The binder, a nanobody, covered a surface of its target made up of a helix rich in arginine and lysine, the loop following that helix, the edge of a strand and a second loop further along the chain. The target was a HicA family toxin from a Streptomyces type II toxin-antitoxin system.

Target sequence: MKRRDLMKRLKQIAAEKEVDFTGPEGSGRGRHETYKIGAVKVHVPRHSEIAEGTAESIIRTAVSTPSSRAKKGRTE

Starting nanobody sequence: EVQLVESGGGLVQAGGSLRLSCAASGFTVSDHDMDWYRQAPGKQRVVVASIDDSGSTLYSNSVKGRFTISRDNAKNTVYLQMNSLKPEDTAVYYCAATLYDPSGGLYFYWGQGTQVTVSS

Structure prediction before any mutation:
Amino acid sequence: MKRRDLMKRLKQIAAEKEVDFTGPEGSGRGRHETYKIGAVKVHVPRHSEIAEGTAESIIRTAVSTPSSRAKKGRTE
Amino acid sequence: EVQLVESGGGLVQAGGSLRLSCAASGFTVSDHDMDWYRQAPGKQRVVVASIDDSGSTLYSNSVKGRFTISRDNAKNTVYLQMNSLKPEDTAVYYCAATLYDPSGGLYFYWGQGTQVTVSS
Repeated sequence: MKRRDLMKRLKQIAAEKEVDFTGPEGSGRGRHETYKIGAVKVHVPRHSEIAEGTAESIIRTAVSTPSSRAKKGRTE
Repeated sequence: EVQLVESGGGLVQAGGSLRLSCAASGFTVSDHDMDWYRQAPGKQRVVVASIDDSGSTLYSNSVKGRFTISRDNAKNTVYLQMNSLKPEDTAVYYCAATLYDPSGGLYFYWGQGTQVTVSS
């Protein structure tokens, strides 16, 4: 999967959930860039191509982010 | 080599408008994903608008319907038209580009930022 397509999907997920897309964070020295979808962190490799299993795991993490309009009293 | 220069920020009354510009050199803006970020005092940088190489756009929920990202390929420039400005839009606005090198790595480039201050 192309990294640019993964990044567009992550920004789209944030918009659909009505939460902020934050990042990149950190020094830019690691193998990954850290982003946030709402309060949920994702770590995206700094390569133009992302292994499909890695991309699927990142998308699954992003999709698990609570929507701002679906907030309920929940314990951590 | 690669350079992004933002301009057009300033002080504006609530309900007003500003147009930010991001002049790019060292690459072609229409070949890449371009973003506008903003960073309010004490907060992290967040995406407010994105435009991809096909011209498709995305907006954060907080600016949708009020802000418009666009580009002028002849001038190699990206714009952010900001209408119906609110005090909560006060931030430093950054233009950003993600470039991929032929070896499969990537580079992030940021402009210097331009201050937008919306008074109530």

Residues are numbered sequentially along each chain, without an antibody numbering scheme. At the start, the binder's CDR1 and CDR2 faced the helix, its framework lay along target residues Glu18 to Glu25, and its CDR3 reached target Arg3, Arg4 and the loop from Arg46 to Ser48. Each round tested a mutation against the parent sequence, meaning the best design up to that point. All structures were modeled, and their binding outcomes are estimates that no experiment has tested.

## Round 1: H32Y

The predicted interaction between the target and the H32Y variant was essentially unaffected. In CDR1, His32 had only grazed target Arg4, and tyrosine found no lasting partner. A new hydrogen bond from the backbone of binder Leu106 to target Arg46 brought no evident gain, and histidine was kept.

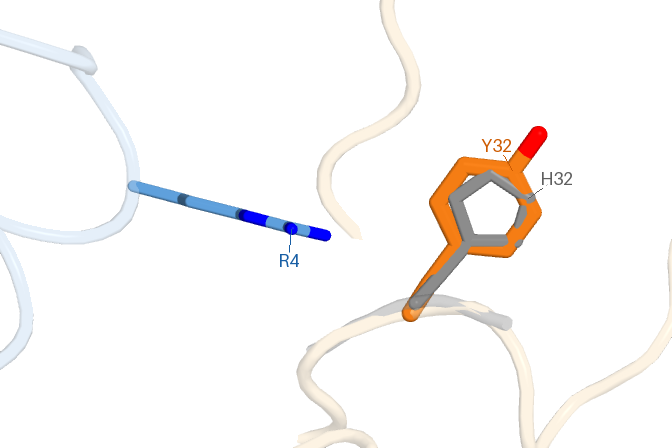
H32Y near target Arg4, with the old side chain in gray, the new one in orange and the target residue in blue. Each close-up shows one of several predicted models, with close polar atoms joined by dashes; some don't hold up in repeat predictions, and the text doesn't count them.

## Round 2: G105S

The binder received G105S, and the computed outcome for binding was an improvement. Gly105 in CDR3 had made no consistent contact, whereas serine brushed target Arg46 and His47. Binder Tyr100 also came to rest against His47, while binder Asp52 lost its packing against target Lys8. With so little direct contact, serine may have helped by settling CDR3 against the target loop. G105S entered the parent sequence.

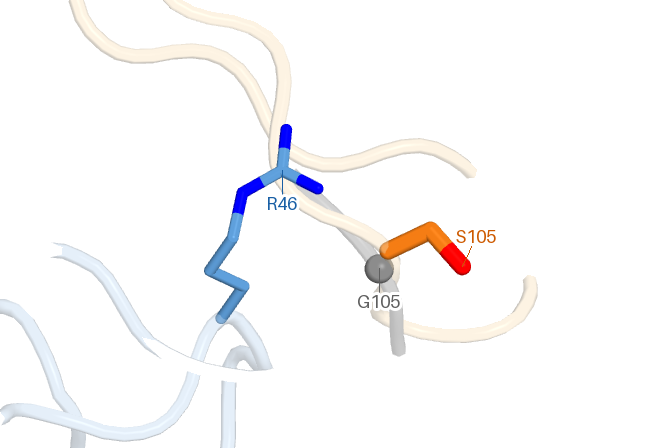
G105S beside target Arg46.

## Round 3: G104T

The G104T variant's predicted affinity sank far below that of the parent sequence. Gly104 in CDR3 had formed a backbone-to-backbone hydrogen bond with target Ser48. With threonine, the binder could not be placed reliably on the target, so the new contacts were unknown. A branched side chain may have been incompatible with the close backbone approach that glycine allowed. The mutation was dropped.

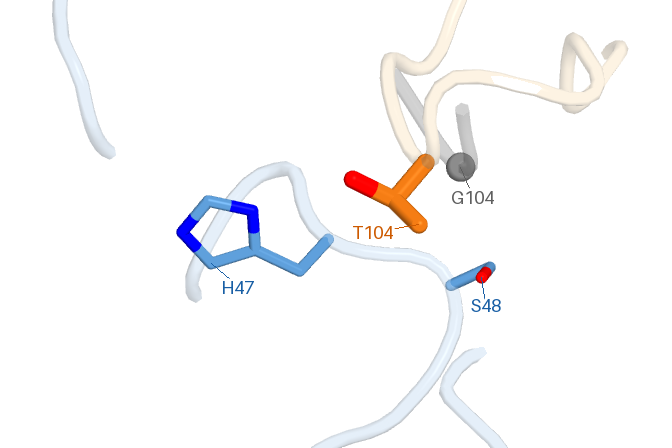
G104T with target His47 and Ser48.

## Round 4: Y100D

For Y100D, the affinity estimate showed no real departure from the parent sequence. Tyr100 in CDR3 had hydrogen-bonded to target Arg3 and lain against Arg3, His47 and Ser48. Aspartate held no stable contact, and the bond between binder Gly104 and Ser48 disappeared, although binder Asp52 regained its packing against target Lys8. The contacts did not explain why these losses cost so little; general attraction between an acid and this basic surface may have compensated. Tyrosine stayed.

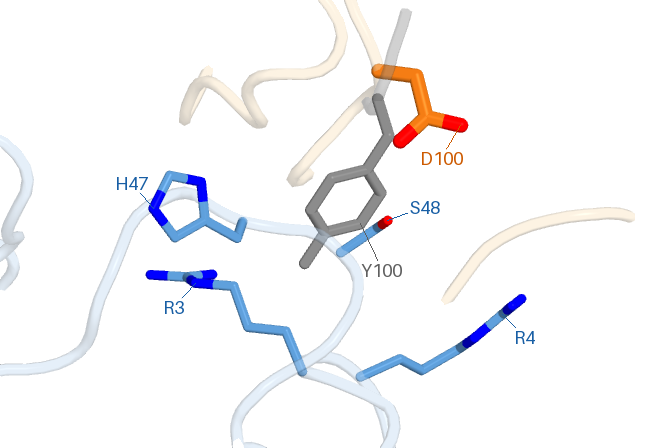
Y100D among target Arg3, Arg4, His47 and Ser48.

## Round 5: L58F

The prediction was that L58F would make binding weaker. Leu58 in CDR2 had rested on Lys11 and Gln12 of the target helix, and phenylalanine kept Lys11 but exchanged Gln12 for Ala15. Binder Ser50 gained a hydrogen bond to Lys11, while binder Tyr100 lost its bond to target Arg3. The larger ring may have shifted how the binder sat on the helix. Leucine was retained.

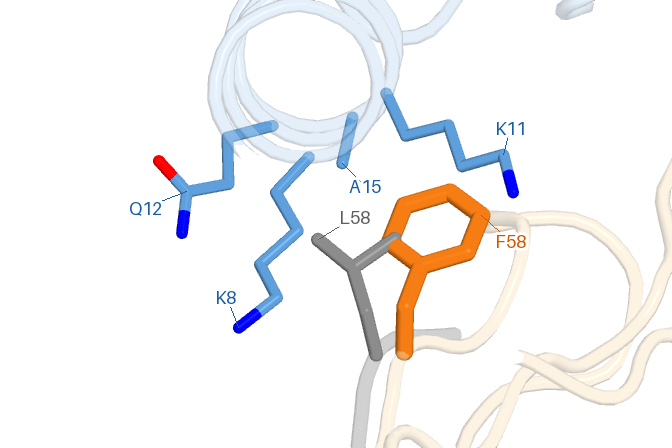
L58F with target Lys8, Lys11, Gln12 and Ala15.

## Round 6: D52F

The modeled interaction with the target benefited from D52F. Asp52 in CDR2 had formed a salt bridge with target Lys8, and phenylalanine instead lay against both Lys8 and Lys11. Lysine carries its charge at the end of a long hydrocarbon chain, and covering those chains with a ring was plausibly worth more than the ion pair. D52F joined G105S in the parent sequence.

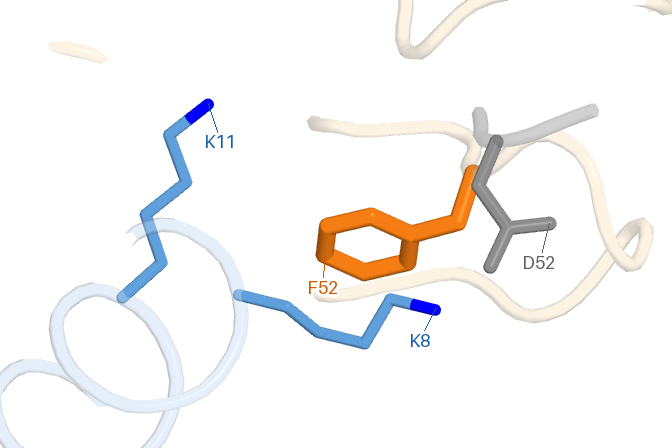
D52F beside target Lys8 and Lys11.

## Round 7: Y100F

Y100F was introduced, and the expected result for binding was a decline. The CDR3 ring still lay against target Arg3, His47 and Ser48, but without the hydroxyl it could not hydrogen-bond to Arg3. Since aspartate had been tolerated in an earlier parent sequence without that bond, the position may have favored a polar or acidic group near the arginine more than any one contact. Tyr100 remained.

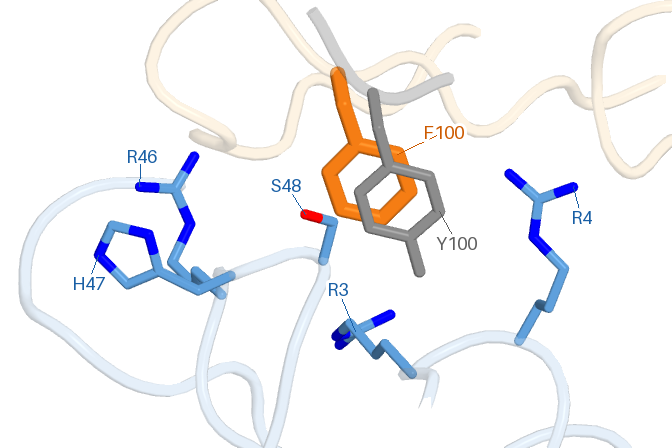
Y100F among target Arg3, Arg4, Arg46, His47 and Ser48.

## Round 8: F52Q

The F52Q variant's computed affinity fell below that of the parent sequence. Glutamine at this CDR2 position still packed against target Lys8 but lost the contact that phenylalanine had made with Lys11. Together with the aspartate comparison, this suggested that a broad nonpolar face suited the lysine chains better than a polar group did. Phe52 was kept.

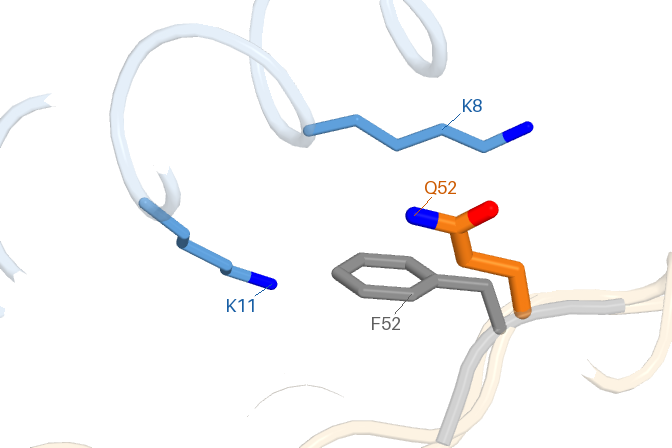
F52Q beside target Lys8 and Lys11.

## Round 9: S103T

The affinity estimate for S103T was about level with the parent sequence. Serine and threonine both hydrogen-bonded to target His47 through the CDR3 backbone, which probably explained why an extra methyl group on the side chain mattered little. The mutation was not carried forward.

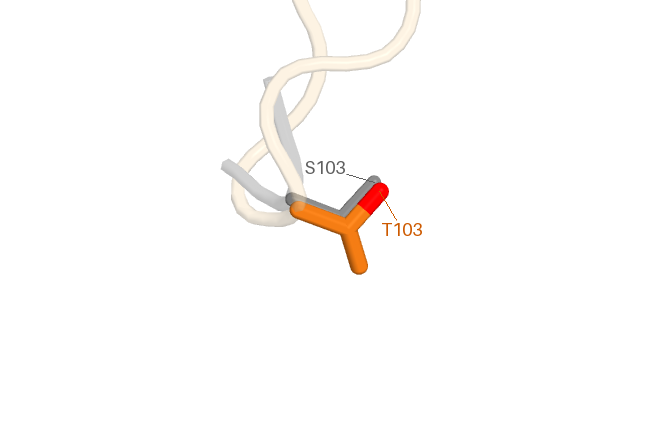
S103T, with no target residue near enough to be drawn.

## Round 10: S50Y

By the prediction, S50Y would make binding much weaker. Ser50 in CDR2 had been in marginal contact with target Lys11, and tyrosine packed against it. That added contact did not account for the large decline. One possibility was crowding, since binder Asp35, Phe52 and Leu58 already surrounded the same lysine. Serine stayed in place.

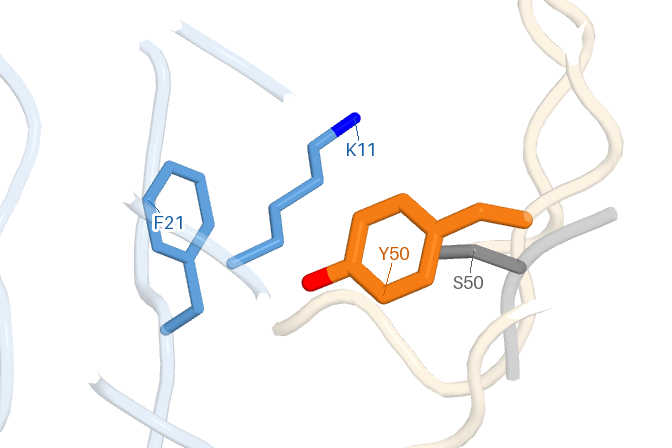
S50Y with target Lys11 and Phe21.

## Round 11: D35N

The predicted interaction between the target and the D35N variant suffered. Asp35 in CDR1 had formed a salt bridge with target Lys11, which asparagine reduced to a hydrogen bond. Because the two side chains are nearly the same size and shape, the missing negative charge was the likely cause. Asp35 was retained.

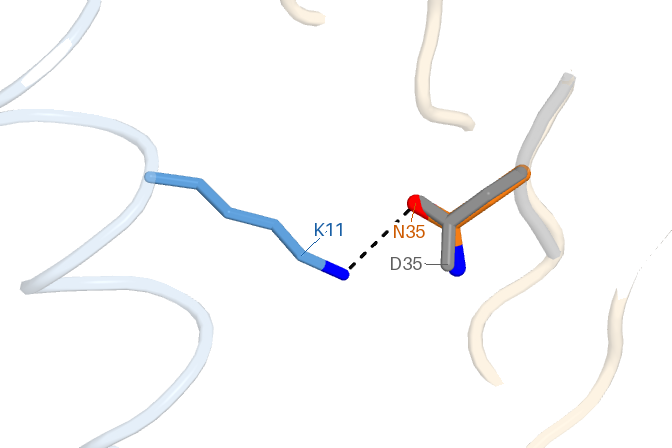
D35N beside target Lys11.

## Round 12: S54E

The binder was given S54E, with no appreciable change in computed binding. Ser54 in CDR2 had only skimmed target Lys8, and the longer glutamate reached it to form a salt bridge. The cost of ordering a flexible side chain and stripping water from the charges may have canceled the attraction. The parent sequence stood.

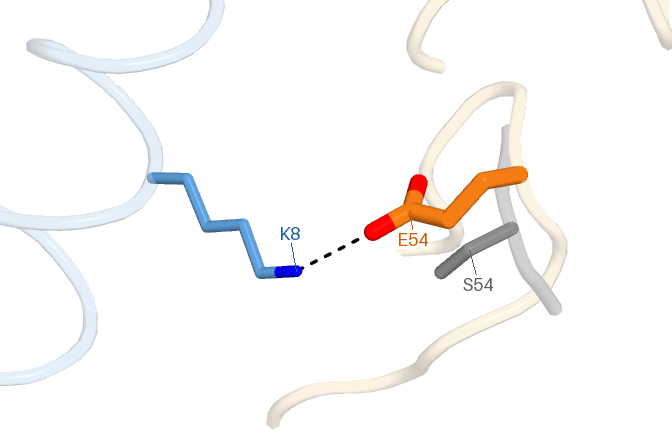
S54E beside target Lys8.

## Round 13: G104Y

The G104Y variant's expected affinity dropped far below that of the parent sequence. Tyrosine made no persistent contact, and the glycine's backbone bond to target Ser48 was gone. Elsewhere in CDR3, Tyr100 lost its hydrogen bond to target Arg3 and its packing against target His47, and Ser103 lost its backbone bond to His47. New packing of binder Val46 against target Thr22 and of Tyr100 against target Arg4 apparently could not offset the disturbed loop. Glycine was kept.

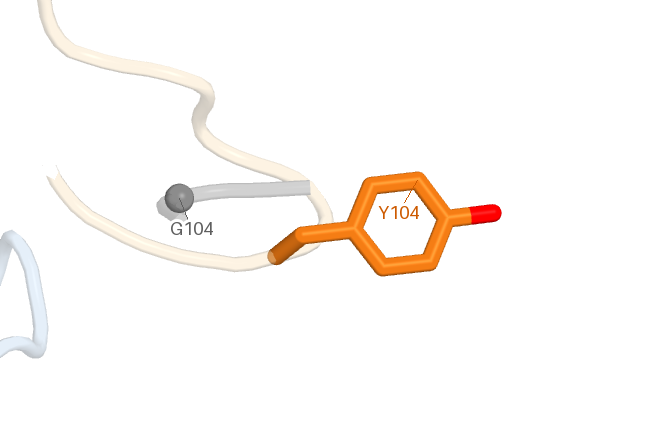
G104Y, with the old binder laid onto the new pose and no target residue near enough to be drawn.

## Round 14: S105V

For S105V, the affinity estimate was a decline from the parent sequence. Valine touched target Arg46 and His47 as lightly as serine had, but its CDR3 neighbor Tyr100 lost both the hydrogen bond to target Arg3 and the packing against His47. That packing had first appeared when serine replaced glycine, so a small polar side chain may have supported the loop's shape better than either glycine or a branched nonpolar one. Ser105 remained.

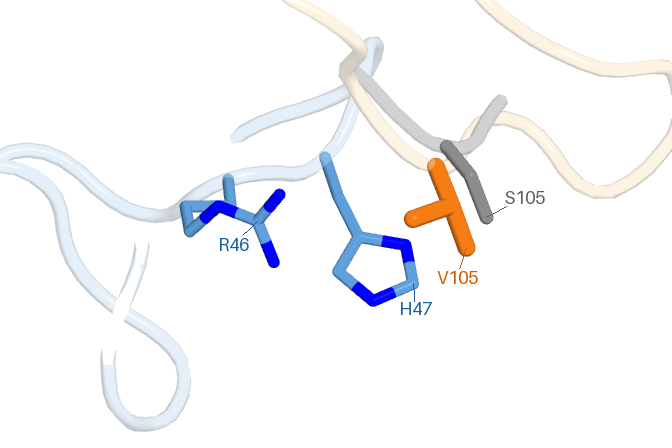
S105V with target Arg46 and His47.

## Round 15: T98D

T98D was predicted to make binding stronger. Thr98 in CDR3 had scarcely reached target Arg3, whereas aspartate formed a salt bridge with it. Binder Tyr100 and Leu106 already lay against this arginine and may have held it in position for a short acidic side chain to pair with it at little cost. T98D was added to the parent sequence.

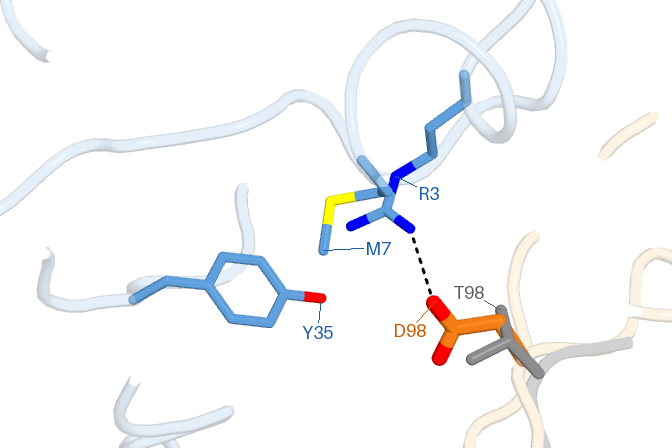
T98D with target Arg3, Met7 and Tyr35.

## Round 16: G104N

With G104N, the modeled interaction with the target suffered badly. Asparagine found no steady partner, and the backbone bond to target Ser48 was lost. Within CDR3, Tyr100 lost its hydrogen bond to target Arg3, Leu106 its packing against Arg3, and Ser103 its bond to target His47. Tyr100 gained packing against target Arg46 and a hydrogen bond to its backbone. Asparagine often substitutes for glycine in turns, so the result suggested that this loop had little tolerance for any side chain here. The mutation was discarded.

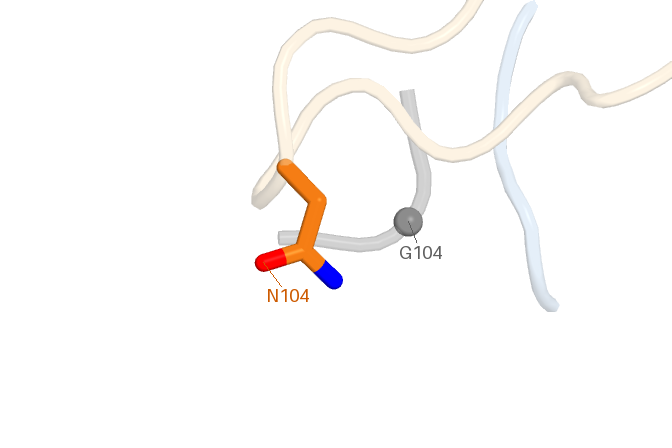
G104N, with the old binder superposed on the new pose and no target residue close enough to be drawn.

## The resulting design

The best design overall was G105S/D52F/T98D. It was predicted to bind far better than the starting nanobody, and its interface was modeled with confidence.

Final nanobody sequence: EVQLVESGGGLVQAGGSLRLSCAASGFTVSDHDMDWYRQAPGKQRVVVASIFDSGSTLYSNSVKGRFTISRDNAKNTVYLQMNSLKPEDTAVYYCAADLYDPSGSLYFYWGQGTQVTVSS

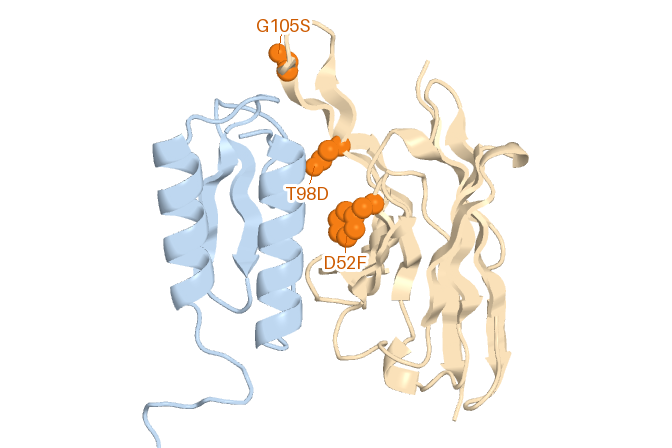
The whole final complex, with the target in pale blue, the binder in pale orange and the side chains changed by G105S/D52F/T98D as orange spheres.

## What the predictions favored

Along the target helix, the predictions favored short acidic side chains at specific sites: binder Asp35 opposite target Lys11, and binder Asp98 opposite target Arg3. Target Lys8 was better served by the aromatic ring of binder Phe52 than by aspartate or glutamine, and a salt bridge to it from position 54 added nothing evident. Around Lys11, a small Ser50 and an aliphatic Leu58 in the binder were preferred to larger rings.

Against Arg3 and the target loop from Arg46 to Ser48, the favored CDR3 had Tyr100 with its hydroxyl, glycine at 104 and a small polar serine at 105, although aspartate at 100 was tolerated. Binder framework residues Tyr37 and Gln44 to Val47 contacted the target stretch from Asp20 to Pro24, and binder Asp53 paired with target Arg4, but none of these positions was varied. The changes most strongly disfavored by the predictions were a bulky tyrosine at position 50 and every tested replacement of Gly104.